Side-chain replacements in a minibinder against a putative bacterial restriction endonuclease domain

A tryptophan on a β-strand marks the binding site on this bacterial protein, which contains a putative restriction endonuclease domain. A 73-residue minibinder lays its second helix across the site and pairs its own strand with the target's. All structures here are modeled, so every effect on binding is a prediction.

Target sequence: MILPGGFKLPNGAERSPDASWIHKDRWNSLTPAEKEKFAPLCPDFVAELMSPSDSLEKTRLKMQEYMENGARLGWLINRRQKQVEIYRPDQEVEILQNPQFLSGETILPDFTLDLTDIW

Starting binder: LKELKLIRKILKKLIKDKKVPDYDRAILKINKGFVEYAIRKKEEALKNGEEDSGKVYIMGEITKKNIIEALKQ

Each mutant is compared with the parent sequence, the best design up to that point.

Swapping in A26V and V56S is predicted to leave a weaker binder. Val26 adds contacts with target Leu49 and Ile118. Ser56 keeps the backbone hydrogen bond to target Ile22 but loses touch with Lys24, and its hydroxyl may suit the neighboring Trp27 less well than valine does.

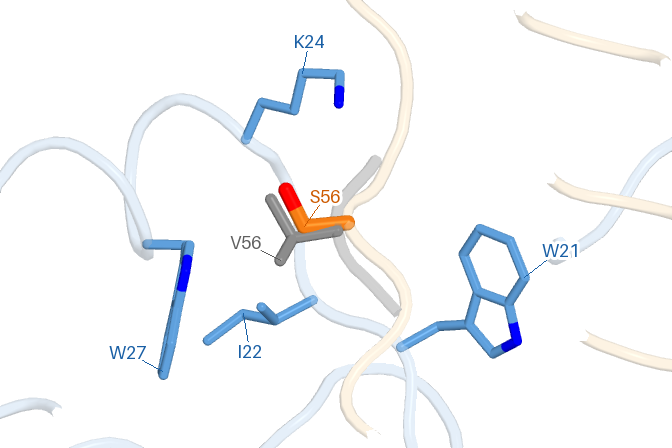
V56S beside target Ile22, Lys24 and Trp27, with the old side chain gray, the new one orange and target residues blue. Here and below, any dashes link polar atoms that lie close in one sampled model; a bond that most other predictions lack is treated as absent in the text.

From what the model says, Y23N with I58M likely has no effect on binding. Asn23 gives up target Leu49 and Met50, while Met58 trades target Pro4 for Leu3 and Ile22. Either both replacements are tolerated or they offset each other.

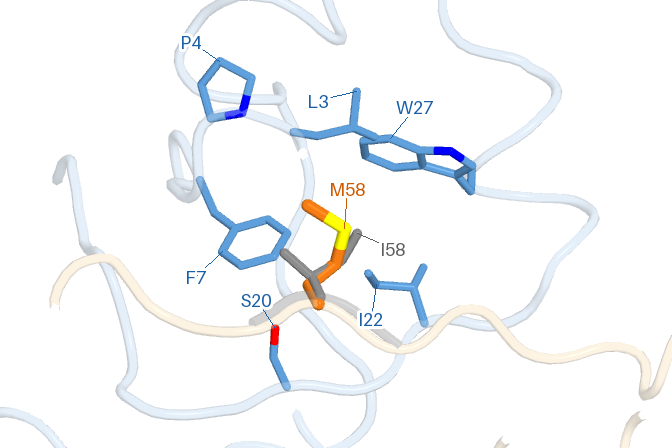
I58M among target Leu3, Pro4, Phe7, Ile22 and Trp27.

After D22W and Y23R, the binder is expected to hold the target more loosely than the parent sequence does. Trp22 rests against target Arg79 but cannot form the aspartate's salt bridge, a plausible cost. Arg23 still hydrogen-bonds to the target's Leu49 backbone but leaves Met50 and Pro52.

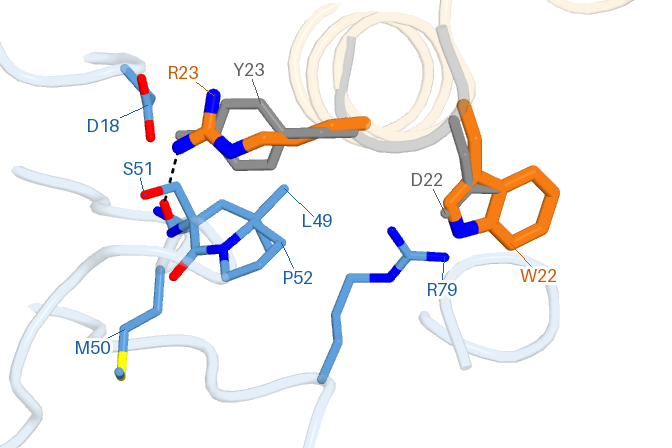
D22W and Y23R near target Leu49, Ser51, Pro52 and Arg79.

The A38R/G54D mutant is a keeper, predicted to bind better, and becomes the parent sequence. Arg38 lies against target Trp21, offering the ring a longer, cationic side chain. Asp54 adds contact with target His23 and retains the backbone bond to Lys24. Either could be responsible, and the gain comes despite binder Asp52 losing its salt bridge to that lysine.

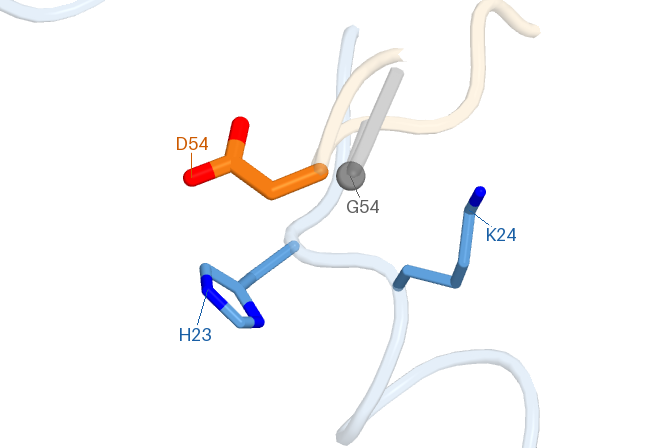
G54D beside target His23 and Lys24.

The predicted binding call for R38A with Y57F is a loss. Ala38 only grazes target Trp21, whereas Phe57 preserves the tyrosine's contact with it. This is consistent with a useful role for Arg38, although removal of the hydroxyl at position 57 may also matter.

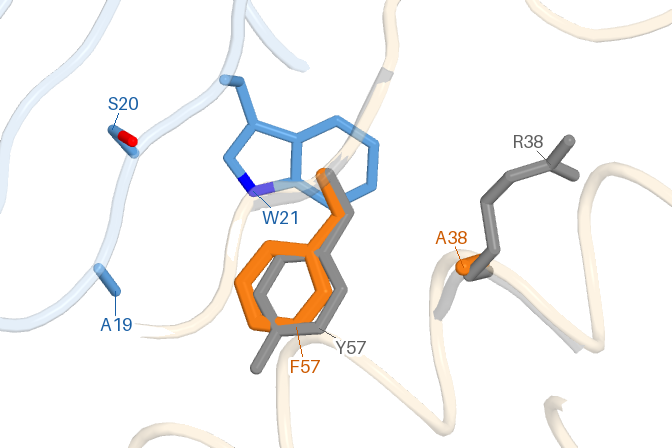
R38A and Y57F around target Ala19, Ser20 and Trp21.

For the S53A/K55L mutant, we would expect binding on par with the parent sequence's. Position 53 hardly reaches target Lys24 in either form. Leu55 loses target Ile22 and the hydrogen bond to the Ile107 backbone, but keeps Trp21 and meets Leu108, so nonpolar contact may compensate.

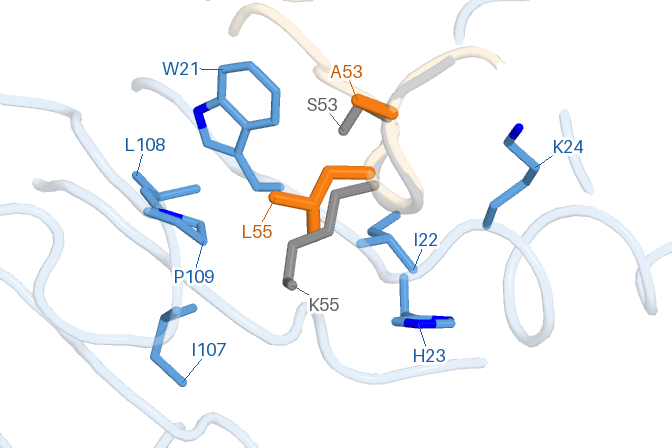
S53A and K55L near target Trp21, Lys24, Ile107 and Leu108.

Swapping in G33S and V56L should, by prediction, weaken binding. Ser33 touches target Phe111, and Leu56 keeps the valine's partners. However, binder Ile30 loses target Ile77 and Leu113, and binder Phe34 loses Trp75, suggesting that a side chain at position 33 displaces the helix. Binder Arg38 also approaches the like-charged target Lys24.

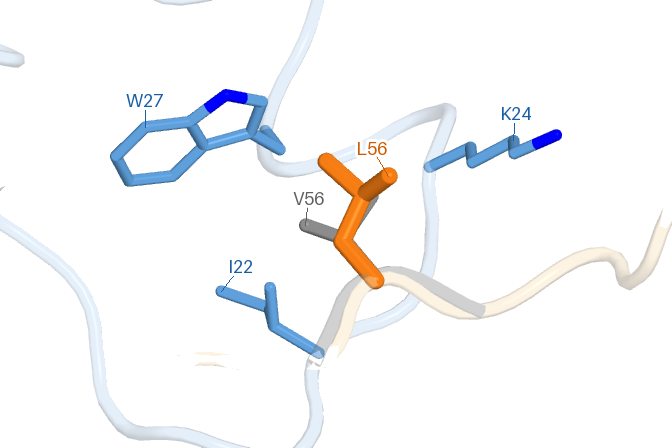
V56L beside target Ile22, Lys24 and Trp27.

The model indicates that Y23G with Y37F likely diminishes binding. Gly23 has no stable contact with the target, and glycine tends to destabilize helices. Phe37 stays against target Trp21 and Phe111 but, lacking a hydroxyl, cannot hydrogen-bond to the Pro109 backbone. It also loses Leu108.

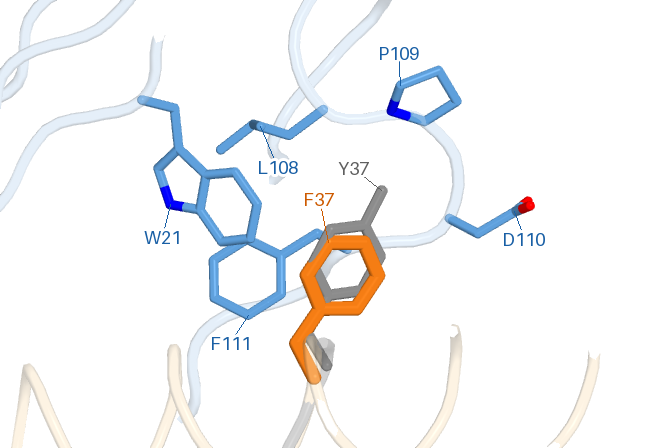
Y37F among target Trp21, Leu108, Pro109, Asp110 and Phe111.

After A26L and V56L, the modeled grip is looser than that of the parent sequence. Leu26 reaches target Leu49 and Ile118, but binder Asp22 loses its salt bridge to Arg79, perhaps through crowding. Leu56 again keeps its partners and again coincides with binder Arg38 nearing target Lys24, so it may share the cost.

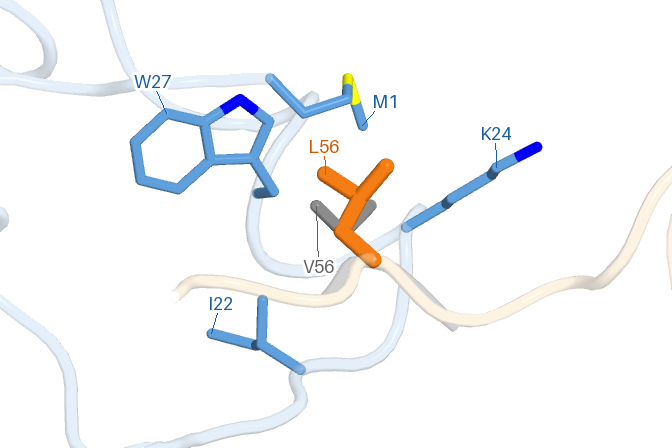
V56L with target Met1, Ile22, Lys24 and Trp27.

The G33L/Y57D mutant is dropped, with far worse predicted binding. Leu33 meets target Leu113, but binder Ile30 and Phe34 lose the same contacts as with Ser33, again suggesting that there is little room here. Asp57 sets a negative charge against target Trp21, probably a poor substitute for an aromatic ring.

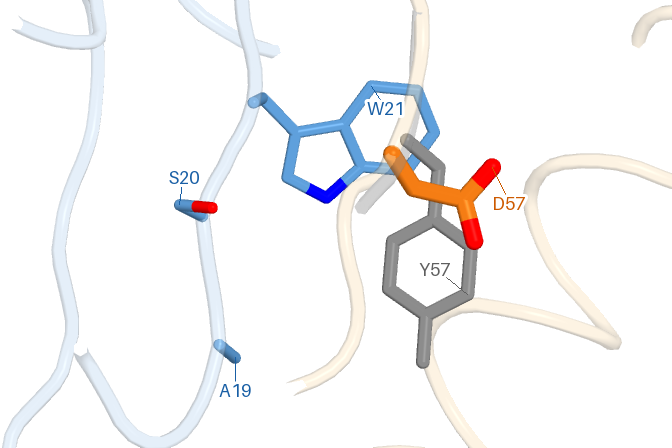
Y57D beside target Ala19, Ser20 and Trp21.

The computed call for D22S with G60A is a large loss of binding. Ser22 reduces the salt bridge with target Arg79 to a hydrogen bond. Ala60 keeps the backbone bond to target Asp18 but presses a methyl group against that residue, and binder Ile58 loses a hydrogen bond to Ser20. The methyl may disturb the strand pairing.

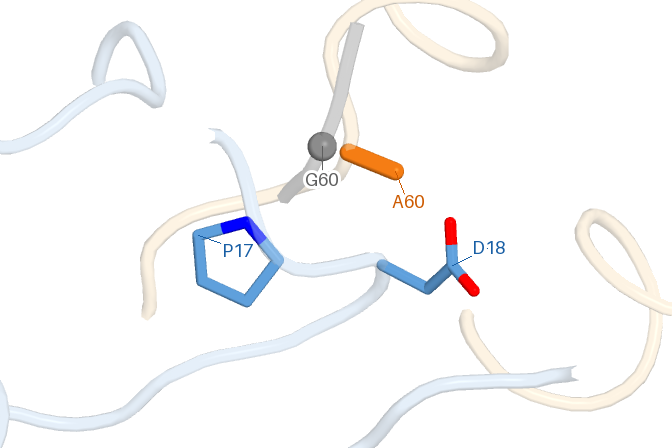
G60A beside target Pro17 and Asp18.

For the Y37I/R40Q mutant, we would expect weaker binding than the parent sequence's. Of the tyrosine's target partners, Ile37 retains only Phe111, and Gln40 loses the arginine's hydrogen bond to the Asp110 backbone. The shorter side chains apparently cannot reach this target loop as well.

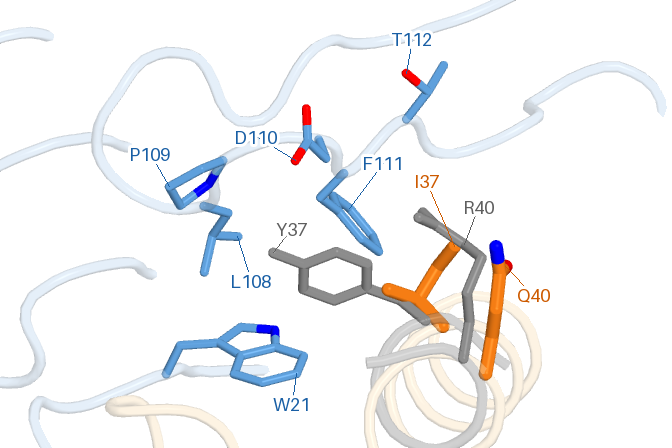
Y37I and R40Q near target Trp21, Pro109, Asp110 and Phe111.

Swapping in E3K and A26Y is predicted to give a weaker binder. Position 3 stays marginal, just brushing target Met1. Tyr26 adds target Leu49, Ile118 and a hydrogen bond to the Ile77 backbone, yet binder Tyr23 and Ile27 both shed contacts. As with leucine, bulk here seems to come at the neighbors' expense.

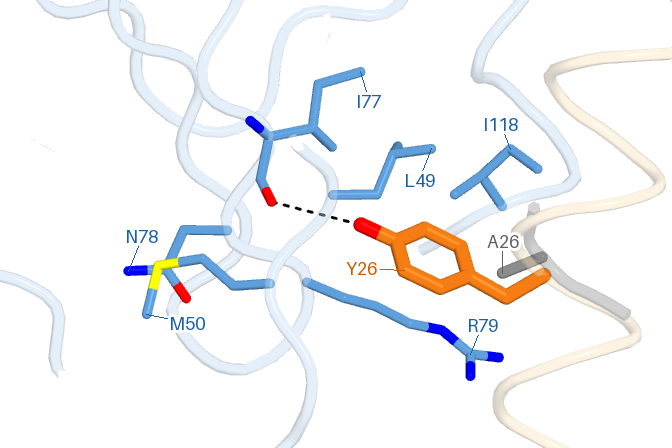
A26Y among target Leu49, Ile77, Arg79 and Ile118.

According to the model, S53P with V56I likely diminishes binding. Pro53 gains a backbone hydrogen bond to target Lys24, and Ile56 keeps all of the valine's contacts. The contacts do not explain this result.

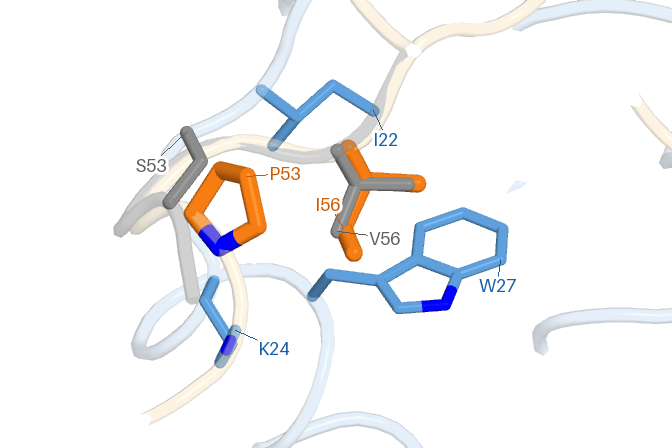
S53P and V56I beside target Ile22, Lys24 and Trp27.

After K41L and K64Q, the binder is predicted to hold on more tightly, and this mutant becomes the parent sequence. Leu41 exchanges a salt bridge with target Asp110 for nonpolar contact with Trp21. Gln64 stays against target Leu3 and adds a hydrogen bond to the Pro4 backbone, while binder Asp54 gains one to His23. Covering more of the tryptophan may help, but neither replacement is tested alone.

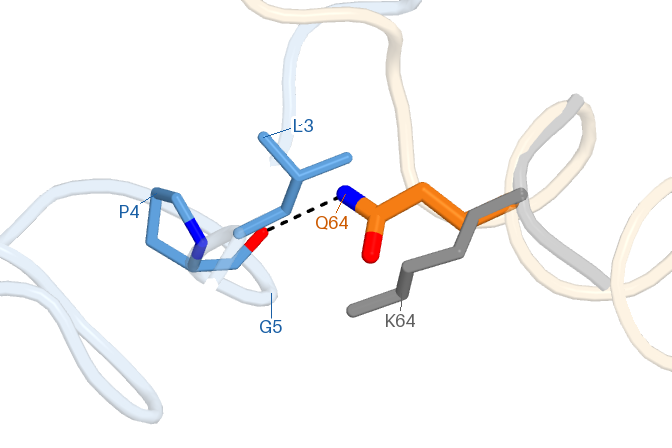
K64Q beside target Leu3, Pro4 and Gly5.

The Y37L/E61L mutant is discarded, as its modeled binding is far worse. Leu37 keeps target Trp21, Leu108 and Phe111 but loses Pro109 and its hydrogen bond, as phenylalanine and isoleucine do. Leu61 forfeits the glutamate's faint contacts with target Gly5 and Ser16. The salt bridge from binder Asp22 to Arg79 also disappears, hinting at a wider shift.

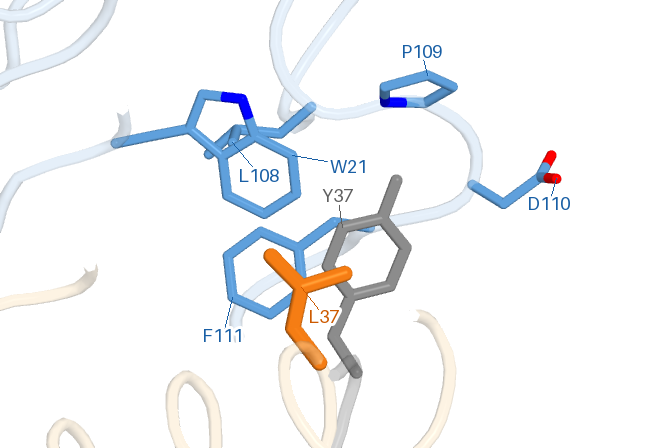
Y37L among target Trp21, Leu108, Pro109 and Phe111.

The predicted call for I30Y with Y57F is a large loss. Tyr30 keeps the isoleucine's partners and adds hydrogen bonds to target Asp18 and the Leu49 backbone, but its ring may be too large for the pocket. Phe57 still touches target Trp21, though binder Leu41 no longer does. Both mutants containing Y57F fare worse, so its share is unresolved.

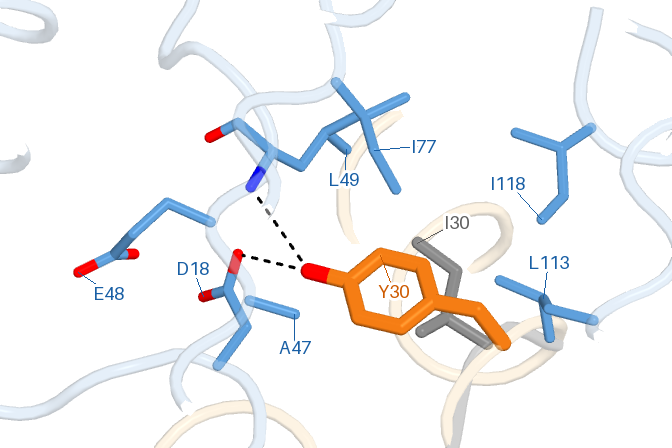
I30Y among target Asp18, Leu49, Ile77, Leu113 and Ile118.

The best design overall carries A38R, G54D, K41L and K64Q. It is predicted to bind better than the starting binder, and its interface is modeled with confidence.

Final binder: LKELKLIRKILKKLIKDKKVPDYDRAILKINKGFVEYRIRLKEEALKNGEEDSDKVYIMGEITQKNIIEALKQ

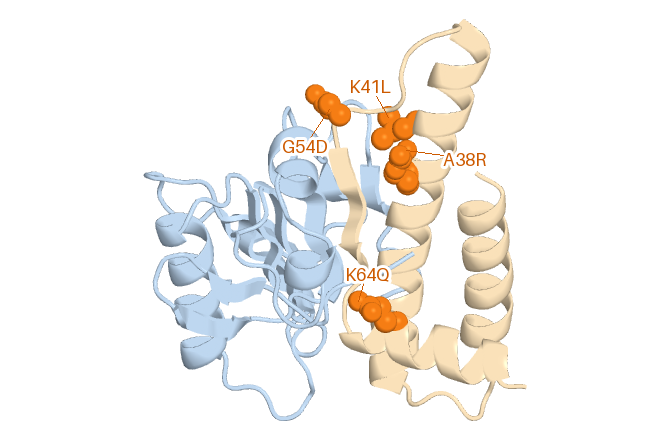
The final complex, with the target pale blue, the binder pale orange and side chains that differ from the start as orange spheres.

Because every mutant carries two replacements, preferences at single positions remain inferences. The predictions favor surrounding target Trp21 with aromatic or long side chains, here binder Phe34, Tyr37, Arg38, Leu41, Lys55 and Tyr57. Position 37 appears to need tyrosine, whose hydroxyl can reach the target's Pro109 backbone. Binder Ile30 suits the hydrophobic pocket of Leu49, Ile77, Leu113 and Ile118, and an acidic residue at position 22 complements target Arg79.

Along the paired strands, the predictions favor binder Val56 against target Trp27, a hydrophobic residue at position 58 and glycine at position 60, with Asp54 and Gln64 supplying hydrogen bonds at either end. They disfavor enlarging binder Ala26, Ile30, Gly33 or Gly60, and placing aspartate at position 57. Added contacts at those small or enclosed positions repeatedly accompany the loss of others nearby.